# Substitutions in a minibinder against a Rieske protein

The target is a Rieske domain-containing protein from Bacillales.

Target sequence: MQEVVCQKDDLQPGEMMESTFGRHSIVVCRSSNGEYYAFMNRCIHQGAPLSKGKLCGAPEPTDNVGEYNFVKEGDILRCPWHGREFDITNKGCMLANEKLKLKDFKVMVEEDNVIVYK

Starting binder sequence: SIKVLVKLRRGRVRVLALRSEEEGEIIYAALVLFKEGGIKRSPYIELEIGEDNDEEVRRRLREMRVSEDLINEIAKVVKELVKELEEVIKAAQ

The two are predicted to dock like this:
Amino acid sequence: MQEVVCQKDDLQPGEMMESTFGRHSIVVCRSSNGEYYAFMNRCIHQGAPLSKGKLCGAPEPTDNVGEYNFVKEGDILRCPWHGREFDITNKGCMLANEKLKLKDFKVMVEEDNVIVYK
Amino acid sequence: SIKVLVKLRRGRVRVLALRSEEEGEIIYAALVLFKEGGIKRSPYIELEIGEDNDEEVRRRLREMRVSEDLINEIAKVVKELVKELEEVIKAAQ
């Protein structure tokens, strides 16, 4: 199964939108480097709608006391209910535990269309 | 892969005729882009040419919790574009 879920200029890098795939609500994300990703629009535990969350960055690990650098700005999907964070460029894996991840879908851009595959 | 055969647009609504090489048939769909409650949304609603799609379009938009006023606006434009698509299909025969 494959469906057009949006067109490429419907999203800017660092944006996301709610769309559909079959009967499912999905979130379509465009990473900071312009690539497209799609996930089931529900957080892994209680089903929070991820599209109501935020694409943000992650604090960089550092040896410096009190210093925080944010990296991967626009590449981290943060759940609106519990603040769990998932790396959209790494198959939706949770930052705190890589064994937990979002349901992801294969995404391709063909002509001007963003297409999701089962 | 999917190939776009026809694309019609009016405002926030696009009506598409698509061919899937894997399935071998033509699929018709409405792709609607809007923002509501701070959330950008792009529902994809499959259409059946030769049928009355109004109930299904409205039902799918209600499932996404789209406001009734916006549903009414979108459904009207979908009807108009479906009629235009039917004319394009007929002219291609």

All structures and binding outcomes here are computed predictions, not experimental measurements.

## S42D

Binder S42, on strand 4, hydrogen-bonds with target V5, E18 and S19. Before S42D is ordered, does it hurt binding relative to the parent sequence, the best design so far?

Prediction: Yes, binding suffers. The model finds no reliable pose. A larger, charged side chain probably fits poorly so close to the target's backbone.

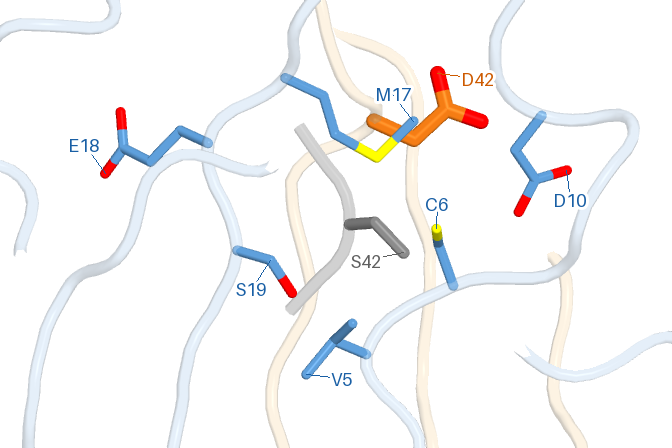
S42D near target V5, E18 and S19, overlaid on the parent's pose, with the old side chain gray, the new orange and target residues blue. Each close-up shows one of several predicted models, with close polar atoms joined by dashes; the text follows the consensus of the predictions, so the two can differ.

## R14V, L33M and E63Y

Binder R14 (strand 2) touches target Q7 and forms a salt bridge with D10. Binder L33 (strand 3) rests against target D10, and binder E63 (helix 1) pairs with target R23. Gain, loss or no change?

Prediction: Loss. The mutant has no convincing placement. Removing two salt bridges may be responsible, but no substitution is tested alone.

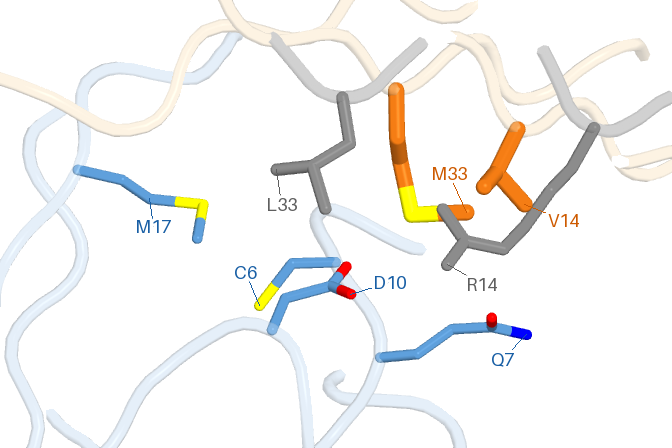
L33M and R14V near target C6, Q7 and D10, overlaid on the parent's pose.

## I2R and R14L

Binder I2, on strand 1, lies against target Q2 and I115, while binder R14 pairs with target D10. How would binding shift with both substitutions?

Prediction: It would likely weaken. The pose becomes uncertain. Either a charge beside greasy target I115 or the missing salt bridge could explain this.

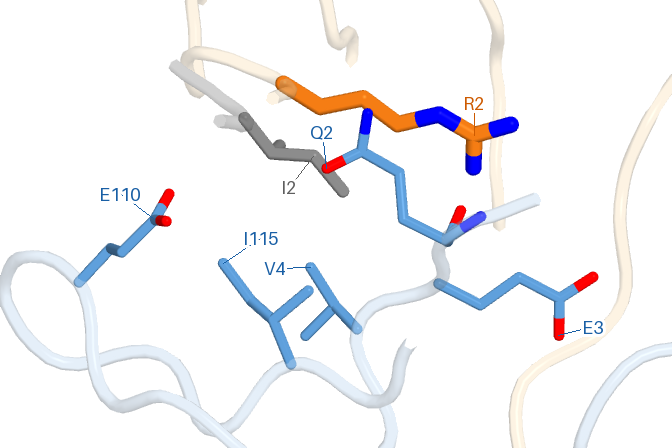
I2R near target Q2, V4 and I115, overlaid on the parent's pose.

## K7E and E63R

Binder K7, on strand 1, only grazes target Q7, and binder E63 pairs with target R23. Does this double charge reversal bind more tightly than the parent sequence?

Prediction: No, binding is weaker. No dependable complex emerges. The new arginine may repel target R23, though K7E could also contribute.

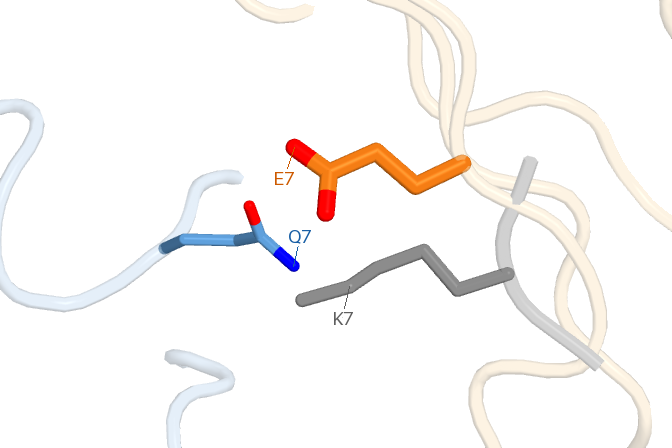
K7E near target Q7, overlaid on the parent's pose.

## R14E, E23N and E63G

Binder R14 and E63 both form salt bridges, while binder E23, in a loop, has no lasting target contact. Would dropping this mutant mean missing a better binder?

Prediction: No, binding declines. Placement is again unreliable. Glutamate may repel target D10, and glycine may loosen the binder's helix.

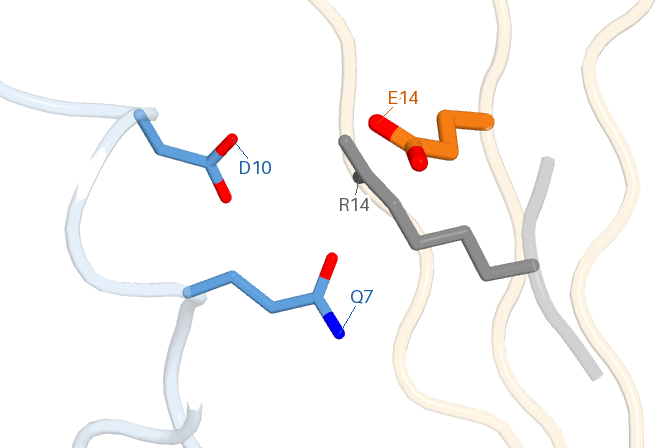
R14E near target Q7 and D10, overlaid on the parent's pose.

## R41Y, S42A and E63D

Binder R41, on strand 4, forms a salt bridge with target E18. Binder S42 hydrogen-bonds to target V5's backbone, and binder E63 pairs with target R23. If built, would this mutant beat the parent sequence?

Prediction: Most likely yes, by a wide margin, and it becomes the parent sequence. Binder Y41 lies against target E18. Binder A42 touches target M17 and keeps its backbone bonds, while binder D63 makes no stable contact. Binder L16 and L31 gain contacts with target Q7 and V4, respectively. Closer packing may explain the gain, but this mutant cannot apportion the credit.

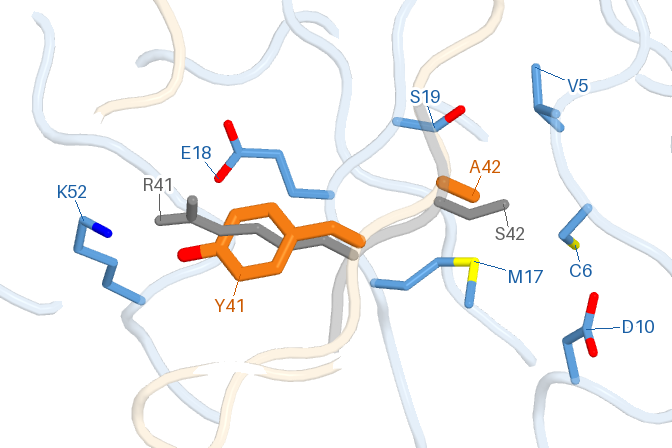
S42A and R41Y near target V5, M17, E18 and K52.

## L33R

Binder L33 rests against target D10. Before L33R is ordered, does it hurt binding?

Prediction: Yes, binding suffers badly. The model cannot place the binder with confidence, despite the acidic partner available to arginine. The site probably needs leucine's compact, nonpolar shape.

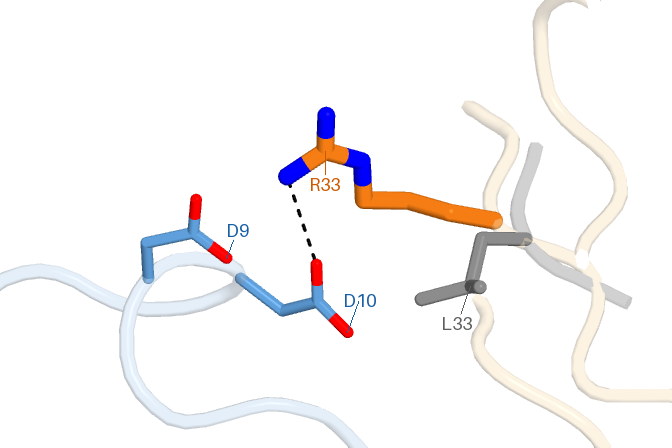
L33R near target D9 and D10.

## R14I, A42S and Y44F

Binder R14 pairs with target D10, and binder A42 touches target M17. Binder Y44, on strand 4, lies against target E3 and bonds through its backbone to T20. Gain, loss or no change?

Prediction: A large loss, with no trustworthy pose. Removing binder R14 is a plausible cause, since every mutant lacking it has fared poorly, though always alongside other substitutions.

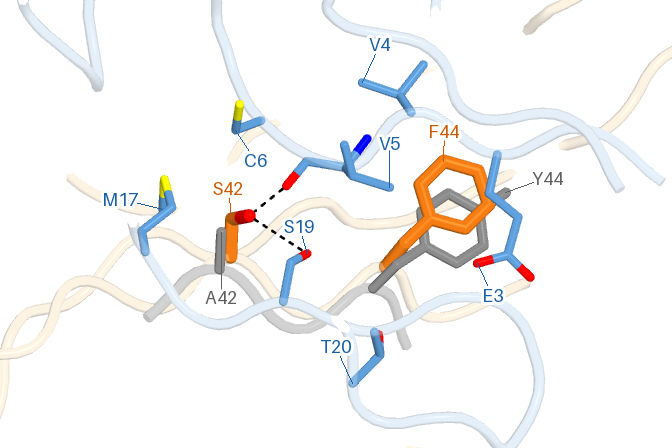
A42S and Y44F near target E3, V5, M17 and T20.

## A42S and D63E

Binder A42 touches target M17 and makes backbone bonds with E18 and S19. Binder D63 has no regular partner. How would restoring both original residues shift binding?

Prediction: It would probably strengthen, and this mutant becomes the parent sequence. Binder S42 adds hydrogen bonds to target S19 and the V5 backbone. Binder E63 stays unengaged, so serine is the likelier cause. Only R41Y now differs from the start, which credits it with the net predicted gain so far.

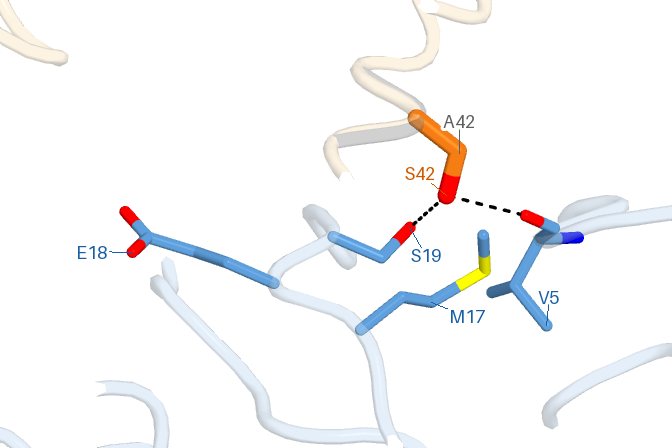
A42S near target V5, M17, E18 and S19.

## P43I

Binder P43, on strand 4, just brushes target T20. Does the P43I mutant bind more tightly than the parent sequence?

Prediction: Yes, it binds more tightly, and P43I is carried forward. Isoleucine settles against target T20, and binder L33 gains contact with target C6, although packing against target M17 and E18 thins. Isoleucine probably covers the threonine better and suits a strand more than proline does.

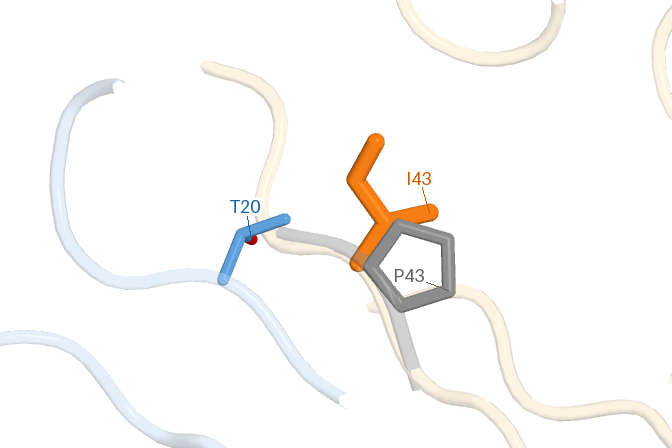
P43I beside target T20.

## Y41K

Binder Y41 lies against target E18 and hydrogen-bonds to K52. Would dropping Y41K mean missing a better binder?

Prediction: No, it binds about the same, and the parent sequence stays. Lysine keeps the packing against target E18 but loses the bond to K52. That packing apparently matters more than having a ring. The contacts do not explain why the original arginine does less well.

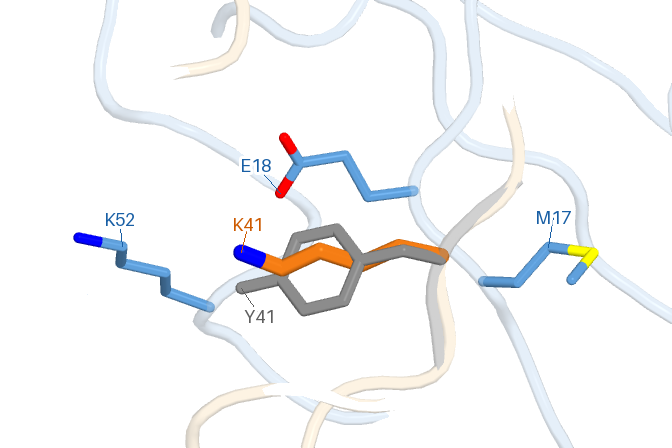
Y41K near target M17, E18 and K52.

## S42T

Binder S42 hydrogen-bonds with target V5, E18 and S19. If built, would S42T beat the parent sequence?

Prediction: Probably not; it would fall short. Threonine keeps the hydroxyl bonds and presses against target V5 and M17, but its backbone bond to S19 disappears, as does binder L33's contact with target C6. The extra methyl group probably crowds a tight site.

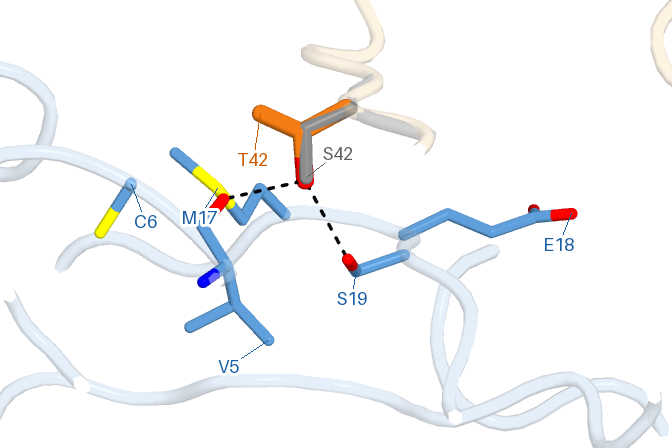
S42T near target V5, C6, M17 and S19.

## I43A, Y44K and E63Q

Binder I43 covers target T20. Binder Y44 lies across target E3 and V4 and bonds to T20, while binder E63 has no persistent contact. Before this mutant is ordered, does it hurt binding?

Prediction: Yes, binding suffers. Binder A43 hardly reaches target T20, binder K44 only skims target E3 and T20, and binder Q63 remains unengaged. Lost packing on strand 4 is the likely cause, though the substitutions are not separated.

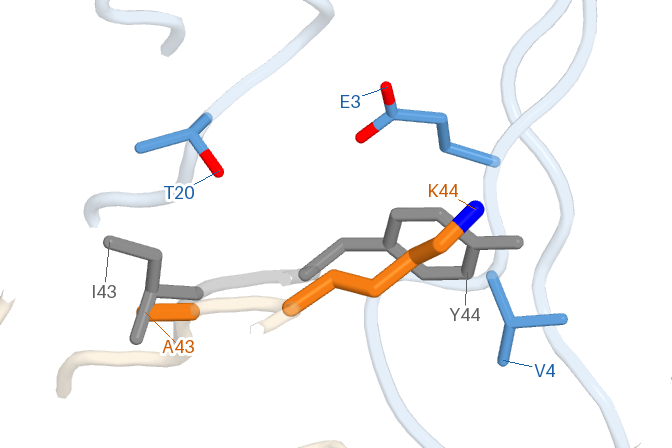
Y44K and I43A near target E3, V4 and T20.

## I39L

Binder I39, on strand 4, rests against target K52. Gain, loss or no change from I39L?

Prediction: Essentially no change, so isoleucine stays. Leucine makes the same contact, suggesting that either shape can cover the lysine's hydrocarbon stem.

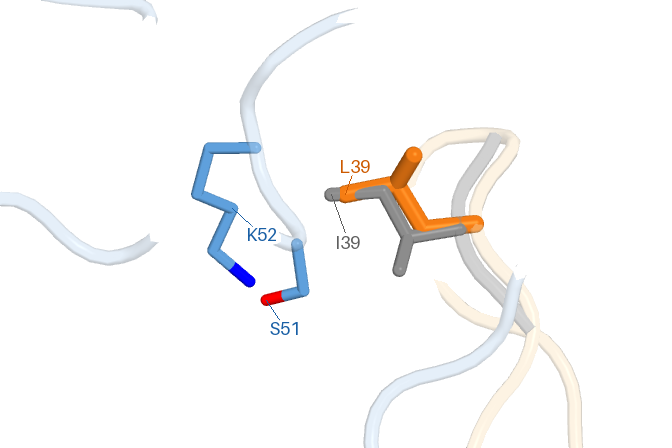
I39L near target S51 and K52.

## Y41F, Y44W and E63Q

Binder Y41 touches target E18 and K52, binder Y44 contacts target E3, V4 and T20, and binder E63 has no steady partner. How would binding shift with these substitutions?

Prediction: It would probably not shift, and the parent sequence is kept. Binder F41 still packs against target E18, binder W44 still covers target E3 and V4, and binder Q63 stays free. Hydrogen bonds to target K52 and T20 vanish, while binder I2 gains contact with target Q2. The preserved ring packing seems sufficient.

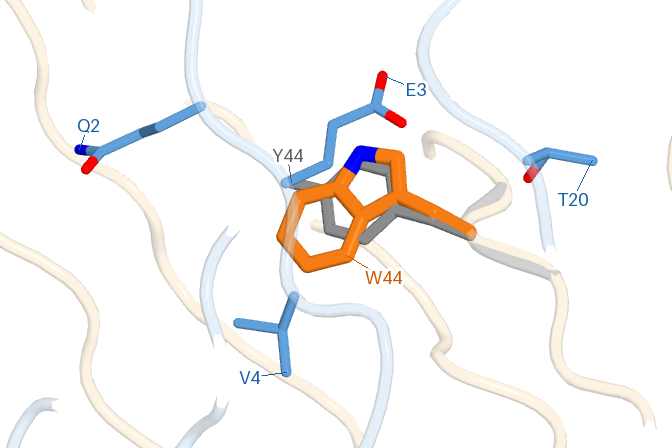
Y44W near target Q2, E3, V4 and T20.

## E21H and L31Y

Binder E21, on strand 2, has no lasting target contact. Binder L31, on strand 3, nestles against target V4, V5 and C6. Does this mutant bind more tightly than the parent sequence?

Prediction: No, binding is much weaker. No credible pose remains. Tyrosine is probably too bulky for leucine's place, although E21H cannot be ruled out.

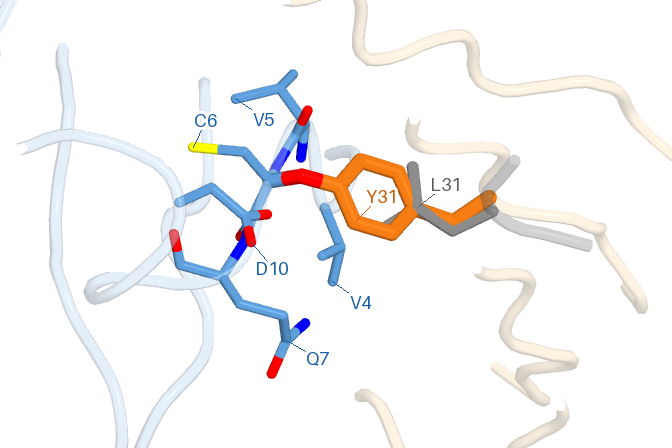
L31Y near target V4, V5 and C6.

## What this target wants

The best design carries R41Y and P43I and is predicted to bind far better than the start.

Final binder sequence: SIKVLVKLRRGRVRVLALRSEEEGEIIYAALVLFKEGGIKYSIYIELEIGEDNDEEVRRRLREMRVSEDLINEIAKVVKELVKELEEVIKAAQ

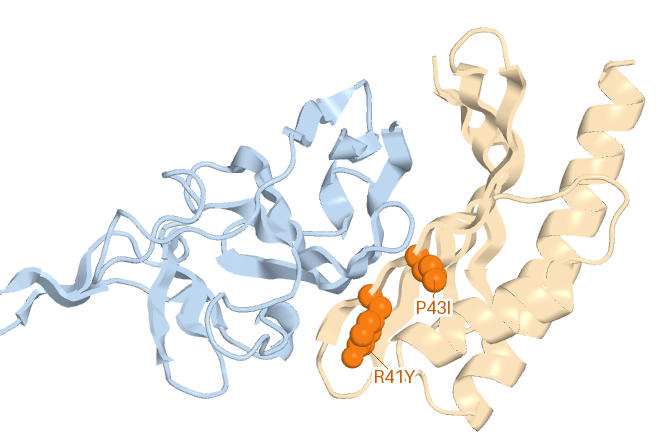
The final complex, with the target pale blue, the binder pale orange and side chains that differ from the start as orange spheres.

The predictions favor a binder whose strand 4 runs along target M17 to T20, with binder K40 and S42 making backbone bonds to target E18. Binder position 42 prefers a small hydroxyl side chain, serine, and position 43 does better with isoleucine against target T20. Position 41 accepts tyrosine, lysine or apparently phenylalanine against target E18. Position 44 appears to want a ring over target E3 and V4, while position 39 takes isoleucine or leucine.

The predictions also favor keeping binder R14 paired with target D10, and leucines at binder positions 31 and 33 against target V4 to C6 and D10. Binder I2, L16 and L18 complete the packing, and position 63 seems to matter little in the final design. They disfavor aspartate or threonine at binder position 42 and arginine at 33. On evidence from combined substitutions only, they also disfavor replacing R14, adding bulk at 31 or stripping the packing from 43 and 44.